# Shaping a nanobody against ribosomal protein uS8

An isoleucine lies on the surface of uS8, just ahead of a lysine-rich stretch of β-strand. This target is small ribosomal subunit protein uS8 from Buchnera aphidicola subsp. Cinara cedri, and the binder is a 120-residue nanobody. All structures and outcomes here are computed, and none has been checked by experiment.

Target sequence: MSMQDPIADMITCIRNGQFSNKIFVIVPFSRLKENIVKVLKFEGYIINYKIKKNNNKVLKIFLKYFNGKSVIENIKRISRPSLRRYCNKRNLPIVMNNLGIAIISTSRGVMTDRIAREKGLGGEIICYVD

Starting nanobody: EVQLAESGGGLVEPGGSLRLSCAASGRISSLNIMGWGRQAPGKQRELVATISSGGDIAYVDSVKGRFTISRDNAKNTVYLQMNSLKPEDTAVYYCNADGDDPTEDDDDSWGQGTQVTVSS

Co-folded model of the target and the binder:
């Protein structure tokens, strides 16, 4: 039995797309996925995203490269349906000595570890990005 | 809505160069990503190069190092400098534009296309 993890599927799609030097990847839409890619865009890890509704609602993600290398070096799913991972405001993760980010799902929305720390919020650790 | 007008296609020998241009008009204030796709006979159209309004550039592997995309935001014009052309580059080249609002529920815009033929 596989436990469905659409977020892990999106992360894998991004990773594989970057390895293959794709201009964009397409994933099935969800509000959580949109919120995650919004953070990636704001932090400069992707160029942009678009929601497309032609047949099924999908999320088109434009991958970002610098000097021929993907801007995202690593993206790792942390909390999974089989084992959820949480933090409080006092133990928010620090990724690559502040060179990367953690994406946190909080009561006030999906945000980086830095913004969560600034707002005094904990939550579920979705992924690390560096 | 956005209208896209391509120019610069033609017939060229292998190893030659062409420069494509595409002028955007209409509802251009919403544009973010512009680019070039191509459709070879019997194949699906695919994007080969893109440039954002902020200057972020991407190429597919088959054209990297040979093609250079550039953009004049003041003129809403995108260019594709194609060097070291190969017979495999023969295709109709289409200008492409996508809006800046990720929540817009419409397709991206494509131009009429310009033929590029690389013959030995």
């Amino acid at each position: 039995m596989s436990m469905q993890d659409p977020i892990a599927d999106m992360i894998t799609c991004i990773r594989n797309g970057q390895f293959s030097n794709k201009i964009f990847v397409i994933v099935p839409f969800s509000r959580l996925k949109e919120n995650i890619v919004k953070v990636l865009k704001f932090e400069g890890y992707i160029i942009n995203y678009k929601i497309k509704k032609n047949n099924n609602k999908v999320l088109k993600i434009f991958l970002k490269y610098f000097n021929g290398k993907s801007v995202i070096e690593n993206i790792k799913r942390i909390s999974r349906p089989s084992l959820r991972r949480y933090c409080n405001k006092r133990n928010l993760p620090i990724v690559m000595n502040n060179l990367g980010i953690a994406i946190i799902s909080t009561s006030r929305g999906v945000m980086t570890d830095r913004i969560a720390r600034e707002k005094g919020l904990g939550g579920e650790i979705i992924c690390y990005v560096d | 809505e956005v209208q896209l007008a391509e120019s610069g296609g033609g017939l060229v020998e292998p190893g030659g160069s062409l420069r494509l241009s595409c002028a955007a008009s209409g509802r251009i204030s919403s544009l973010n990503i512009m680019g070039w796709g191509r459709q070879a006979p019997g194949k699906q159209r695919e994007l080969v190069a893109t440039i954002s309004s902020g200057g972020d550039i991407a190429y597919v592997d088959s054209v990297k190092g040979r093609f250079t995309i550039s953009r004049d935001n003041a003129k809403n014009t995108v260019y594709l400098q194609m060097n070291s052309l190969k017979p495999e580059d023969t295709a109709v080249y289409y200008c492409n534009a996508d809006g800046d609002d990720p929540t817009e529920d419409d397709d991206d815009s494509w131009g009429q296309g310009t033929q590029v033929t690389v013959s030995s």

Residues are numbered sequentially along each chain, without an antibody numbering scheme. Each variant is built on the best design so far and compared with it.

## D100N, D105E and D108S

Are these CDR3 changes predicted to raise, lower or preserve binding?

Result: They lower predicted binding.

The binder's Asn100 gains a hydrogen bond to target Lys50, but Glu105 gives up the packing against target Lys53, and Ser108 cannot keep the salt bridge to target Lys60. Binder Asp56 also loses its bridge to target Lys64. The lost charge pairs plausibly outweigh the gains.

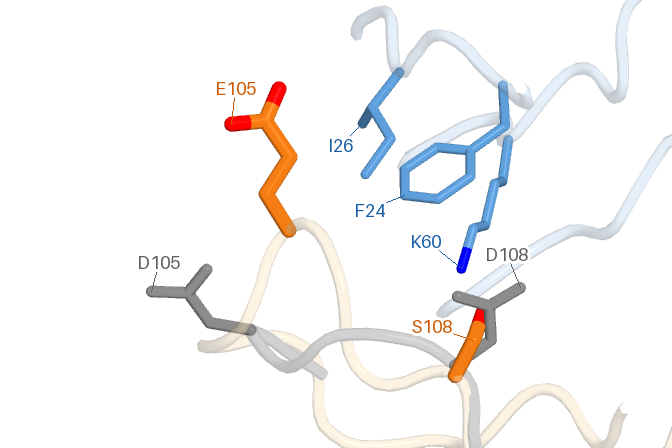
D105E and D108S near target Phe24, Ile26 and Lys60, with the old binder laid onto the new pose (old side chains gray, new orange, target blue). Only one of the repeated predictions is pictured each time, with dashes for its possible hydrogen bonds; the description keeps to bonds found in a majority of the models.

## N32Q, I33R and T50L

Where does this variant land relative to the best design so far?

Result: Far below it in the prediction.

No reliable pose emerges. In the starting design, CDR1's Ile33 rests on target Ile47 and Phe62, and CDR2's Thr50 on target Ile23. Arginine's charge may suit that nonpolar patch poorly, though the other changes could contribute.

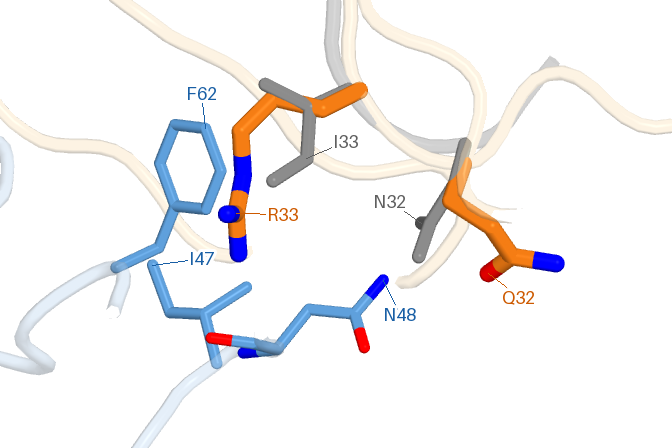
I33R and N32Q laid onto the earlier pose, near target Ile47, Asn48 and Phe62.

## G99H, P102E and D107R

How does predicted binding shift, if at all, with these CDR3 changes?

Result: It shifts downward.

The variant's placement is uncertain. The original Pro102 lies against target Tyr49 and forms a backbone hydrogen bond with target Ile51. Glutamate may loosen that arrangement, while Arg107 brings positive charge toward target Lys52.

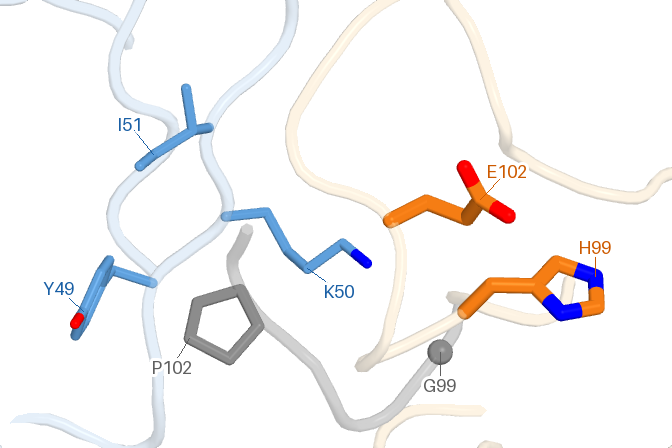
P102E and G99H laid onto the earlier pose, near target Tyr49, Lys50 and Ile51.

## S52R, D98N and D106A

Might this variant be expected to bind more poorly?

Result: Yes, much poorer binding is expected.

CDR3's Asp98 ordinarily forms salt bridges with target Lys50 and Lys52, and Asp106 makes a backbone hydrogen bond to that same Lys52. The variant has no dependable pose. Removing acids and adding an arginine probably makes a poor match for a basic surface.

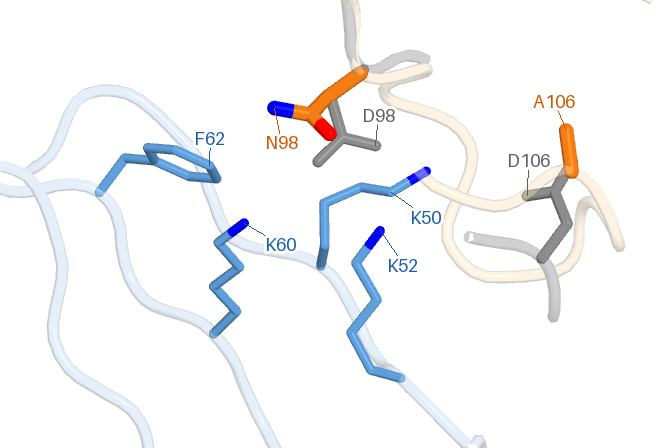
D98N and D106A laid onto the earlier pose, near target Lys50, Lys52 and Phe62.

## D56F, D100E and D106G

Is it true that these changes would impair recognition of the target?

Result: Not true; predicted recognition improves.

At CDR2 position 56, phenylalanine trades the salt bridge with target Lys64 for packing against it, and still covers target Ile47. A lysine's long hydrocarbon stem can suit an aromatic ring. In CDR3, Glu100 reaches target Lys41 with a salt bridge and target Asn48 with a backbone hydrogen bond.

Binder Gly99 gains backbone bonds to target Asn48 and Lys50, and binder Ser52 settles on target Ile47, although Gly106 loses the bond to target Lys52. The credit cannot be divided, and all three changes carry forward.

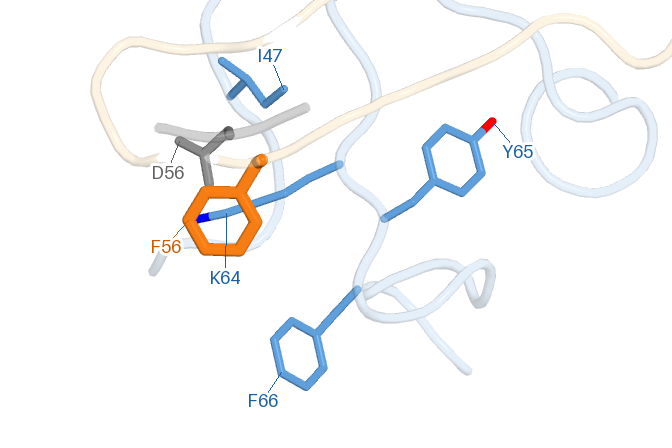
D56F near target Ile47, Lys64, Tyr65 and Phe66.

## P102G

Is P102G predicted to raise, lower or preserve binding?

Result: It lowers predicted binding sharply.

Glycine only grazes target Tyr49 and loses proline's backbone bond with target Ile51. Binder Gly99 and Glu100 also let go of target Asn48. Proline's ring restricts the backbone, so it probably holds this part of CDR3 in register with the target strand.

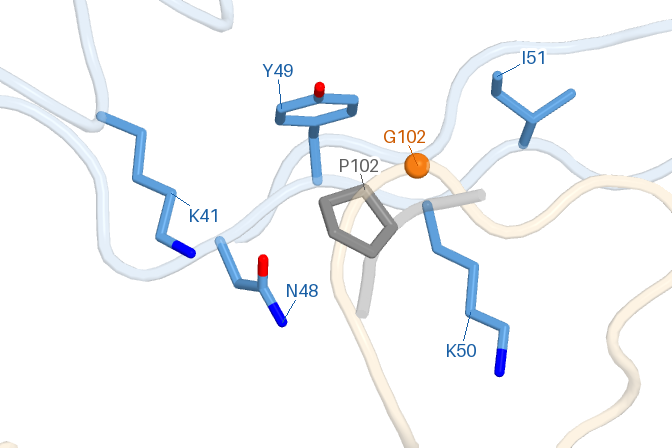
P102G near target Asn48, Tyr49, Lys50 and Ile51.

## I33L, F56I and G99R

Where does this variant land against the best design so far?

Result: Its predicted binding falls far below.

No convincing pose remains. The binder's Ile33 and Phe56 both cover target Ile47, and their replacements are nonpolar but differently shaped. Arg99 adds bulk and positive charge where glycine bonds to target Asn48 and Lys50. Any of these could be responsible.

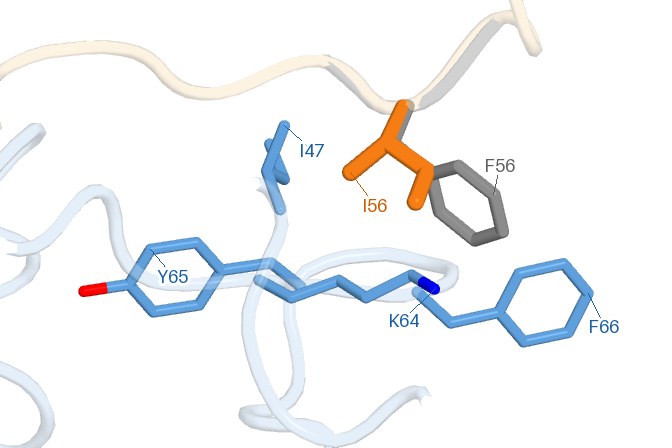
F56I laid onto the earlier pose, near target Ile47, Lys64 and Phe66.

## G106D

Which way, if any, does predicted binding shift with G106D?

Result: It shifts upward.

The restored CDR3 aspartate only brushes target Lys52 and Asn54, much as glycine brushes Lys52. Elsewhere, binder Asp108 gains a salt bridge to target Lys52, while binder Asp98 stops packing against target Lys50. The benefit seems indirect, perhaps from added negative charge or a less flexible loop. Asp106 carries forward alongside Phe56 and Glu100.

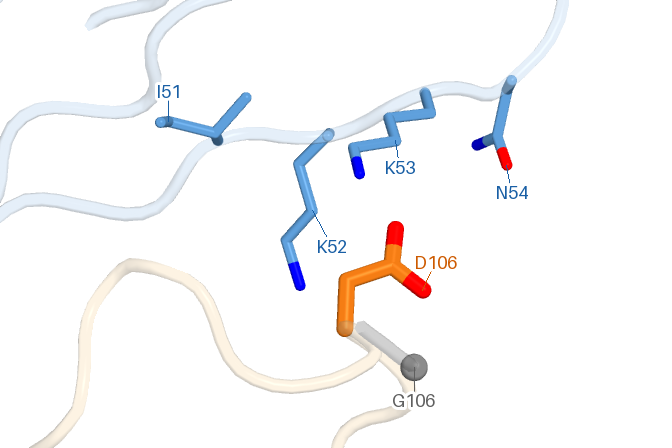
G106D near target Lys52, Lys53 and Asn54.

## I33L, T50W and P102W

Might these changes be expected to weaken binding?

Result: Yes, far weaker binding is expected.

The variant cannot be placed with confidence. Bulky tryptophans replace the binder's Thr50, against target Ile23, and Pro102, against target Tyr49. Crowding is plausible, as is the loss of proline's rigidity, and Leu33's part is unknown.

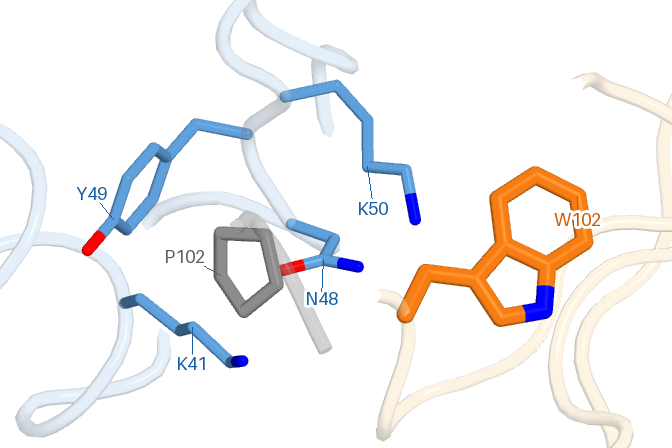
P102W laid onto the earlier pose, near target Lys41, Asn48 and Tyr49.

## S52N, F56R and P102V

Is it true that this variant would recognize the target less well?

Result: True; predicted recognition is badly impaired.

CDR2's Ser52 and Phe56 normally share target Ile47. Arg56 would put a positive charge beside target Lys64, and Val102 lacks proline's backbone constraint. With no trustworthy pose, these remain possible explanations.

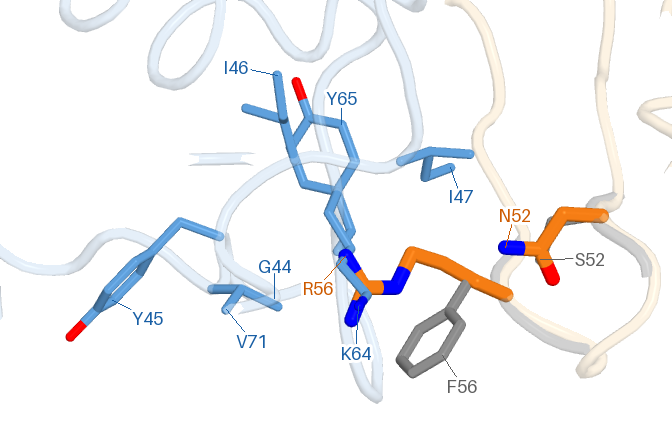
F56R and S52N laid onto the earlier pose, near target Ile47, Lys64 and Tyr65.

## T50M, Y59N and G99R

Are these changes predicted to raise, lower or preserve binding?

Result: They lower it greatly in the prediction.

The binding position becomes uncertain. Binder Tyr59 has only a glancing contact with target Asn21, so suspicion falls more on Met50, replacing the threonine against target Ile23, and Arg99, which may disturb the backbone bonds to target Asn48 and Lys50.

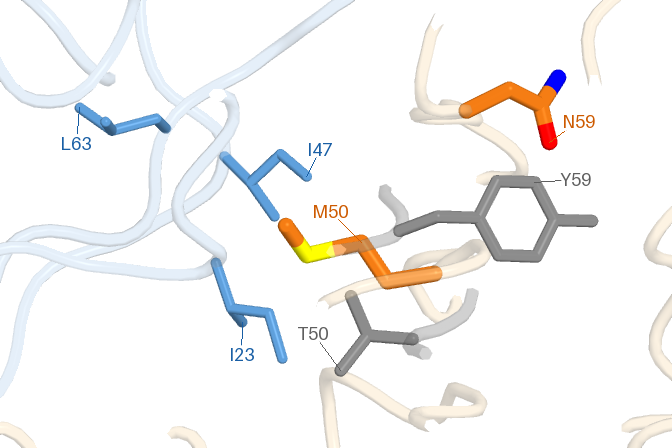
T50M and Y59N near target Ile23, Ile47 and Leu63.

## N32D, F56Y and P102Y

Where does this variant stand relative to the best design so far?

Result: Far below it in predicted binding.

No firm pose appears. The binder's Asp32 brings charge near target Ile47, Tyr56 adds a hydroxyl to the ring that covers it, and Tyr102 replaces the proline on target Tyr49. Their effects cannot be separated here.

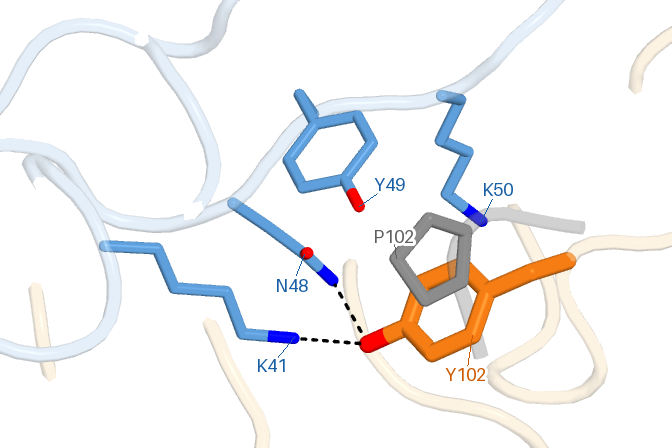
P102Y near target Lys41, Asn48, Tyr49 and Lys50.

## T50S

How does predicted binding shift, if at all, with T50S?

Result: It shifts steeply downward.

Serine keeps threonine's hydroxyl and drops only a methyl group, yet the pose becomes unreliable. CDR2's Thr50 sits against target Ile23, so its compact, branched shape probably matters for that fit or for supporting the loop. Variants with larger residues here also fare badly, though each carries other changes.

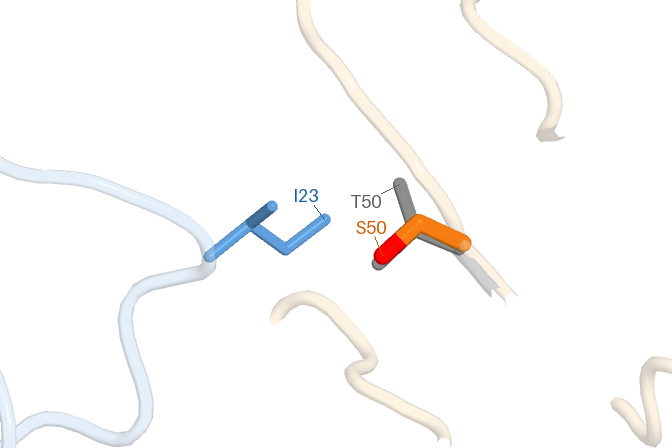
T50S laid onto the earlier pose, near target Ile23.

## F56Y, I57R and E100V

Might this variant be expected to bind less well?

Result: Yes, it is expected to bind far less well.

No credible pose is found. The binder's Val100 cannot reproduce glutamate's salt bridge to target Lys41, Tyr56 alters the ring against target Ile47, and Arg57 adds charge near target Tyr65. No single cause stands out.

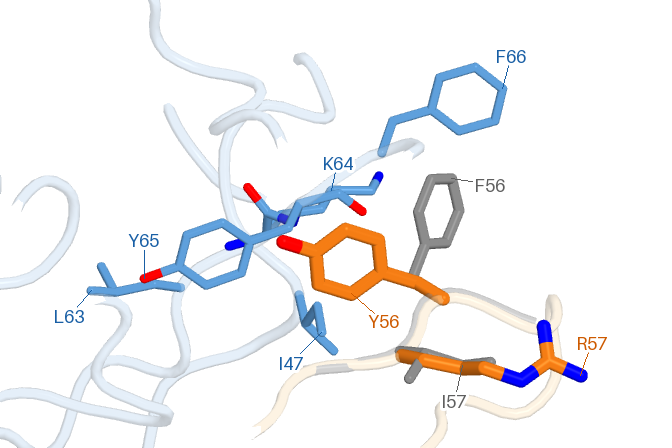
F56Y and I57R laid onto the earlier pose, near target Ile47, Lys64 and Tyr65.

## E100R, T103F and D106E

Is it true that these CDR3 changes would impair recognition?

Result: True; modelled recognition suffers greatly.

The variant has no settled placement. Arg100 reverses the charge facing target Lys41, making repulsion a reasonable guess. The residues replaced at binder positions 103 and 106 hardly touch the target, so contacts say little about those changes.

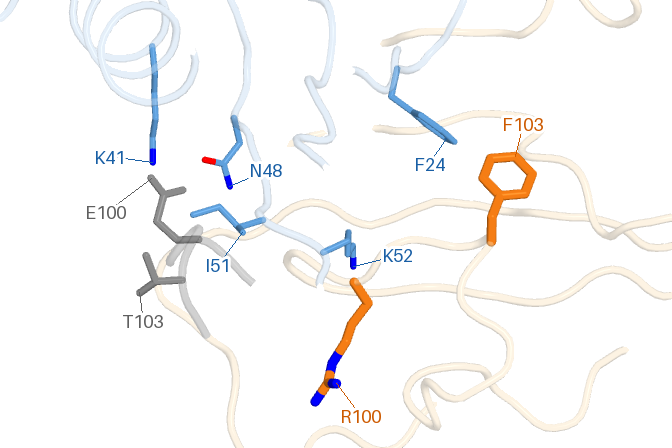
T103F and E100R laid onto the earlier pose, near target Lys41, Asn48 and Ile51.

## P102Y

Is P102Y alone predicted to raise, lower or preserve binding?

Result: It lowers predicted binding severely.

An aromatic ring could in principle stack on target Tyr49, but no dependable pose results. Since both tiny glycine and large tyrosine fare badly as single changes, proline's particular shape and stiffness seem to be what this CDR3 position needs.

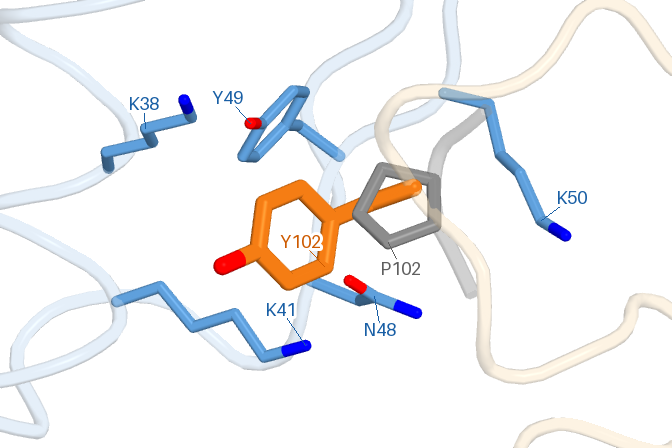
P102Y near target Lys38, Lys41, Asn48 and Tyr49.

## N32F, S53R and Y59S

Where does this variant land relative to the best design so far?

Result: Far above it in the prediction.

CDR1's Asn32 only skims target Ile47 and Asn48, whereas Phe32 packs against both. In CDR2, position 53 has no steady target contact before or after, and position 59 still just grazes target Asn21. Binder Phe56 now also reaches target Phe66, binder Ala58 meets target Ile23, and the binder's own Lys64 hydrogen-bonds to target Asn21.

Fuller coverage of the nonpolar patch is a likely explanation, though Phe32 is not tested alone. All three changes carry forward.

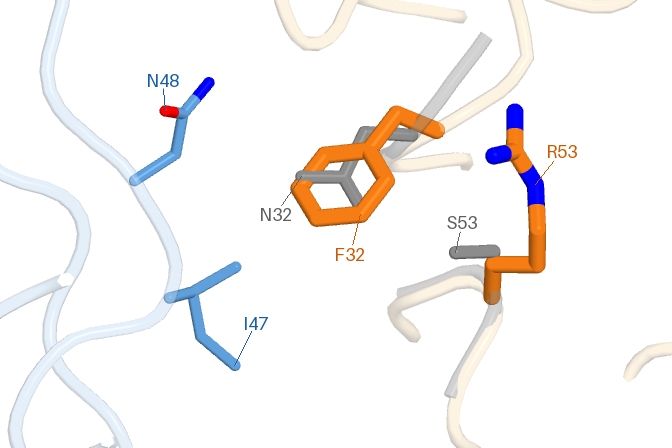
N32F and S53R, shown with target Ile47 and Asn48.

## I33F, D101A and D105T

Which way, if any, does predicted binding shift with these changes?

Result: It shifts far downward.

The pose is again uncertain. Phenylalanine may crowd the space CDR1's Ile33 fills against target Ile47 and Phe62. CDR3 also loses two acids: Asp101, with its backbone bond to target Lys50, and Asp105, which by now hydrogen-bonds to target Lys52 and Lys53.

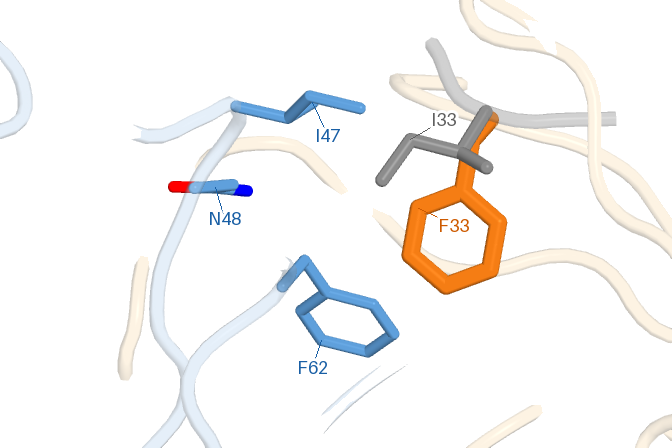
I33F laid onto the earlier pose, near target Ile47, Asn48 and Phe62.

## The final design

The best design overall carries N32F, S53R, D56F, Y59S and D100E. It is predicted to bind far better than the start, with a confidently modelled interface.

Final sequence: EVQLAESGGGLVEPGGSLRLSCAASGRISSLFIMGWGRQAPGKQRELVATISRGGFIASVDSVKGRFTISRDNAKNTVYLQMNSLKPEDTAVYYCNADGEDPTEDDDDSWGQGTQVTVSS

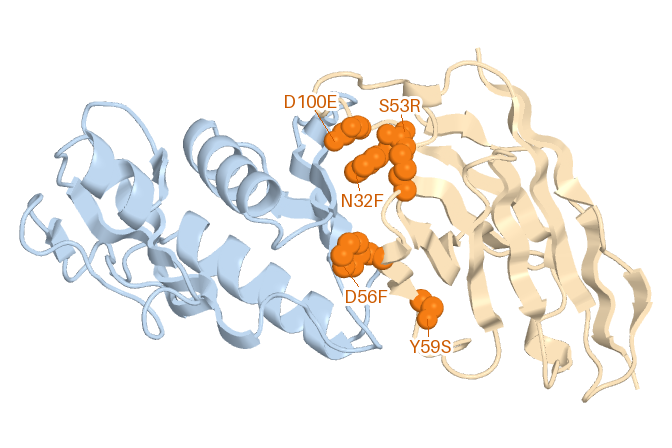
The final complex, with the target pale blue, the binder pale orange and the changed side chains as orange spheres.

## What this target wants from a binder

The predictions favor close, largely nonpolar cover over target Ile47, supplied by binder Phe32, Ile33, Ser52 and Phe56. Target Ile23 takes the binder's Thr50, Ala58 and framework residues Leu47 and Val60. Nearby, binder Asp61 and Lys64 hydrogen-bond to target Asn21.

Along the target strand from Asn48 to Lys52, they favor an acidic CDR3 that makes backbone hydrogen bonds through Gly99, Glu100, Asp101, Pro102 and Asp105. Binder Asp98 and Asp107 pair with target Lys50, and binder Asp108 with target Lys52. Aspartate is preferred over glycine at binder position 106 despite little direct contact.

The clearest things to avoid are replacing the binder's Pro102 and trimming its Thr50 to serine. Less certainly, because those changes come in groups, the predictions disfavor altering binder Ile33 or Phe56, stripping acids from CDR3, and placing arginine near the target's lysines.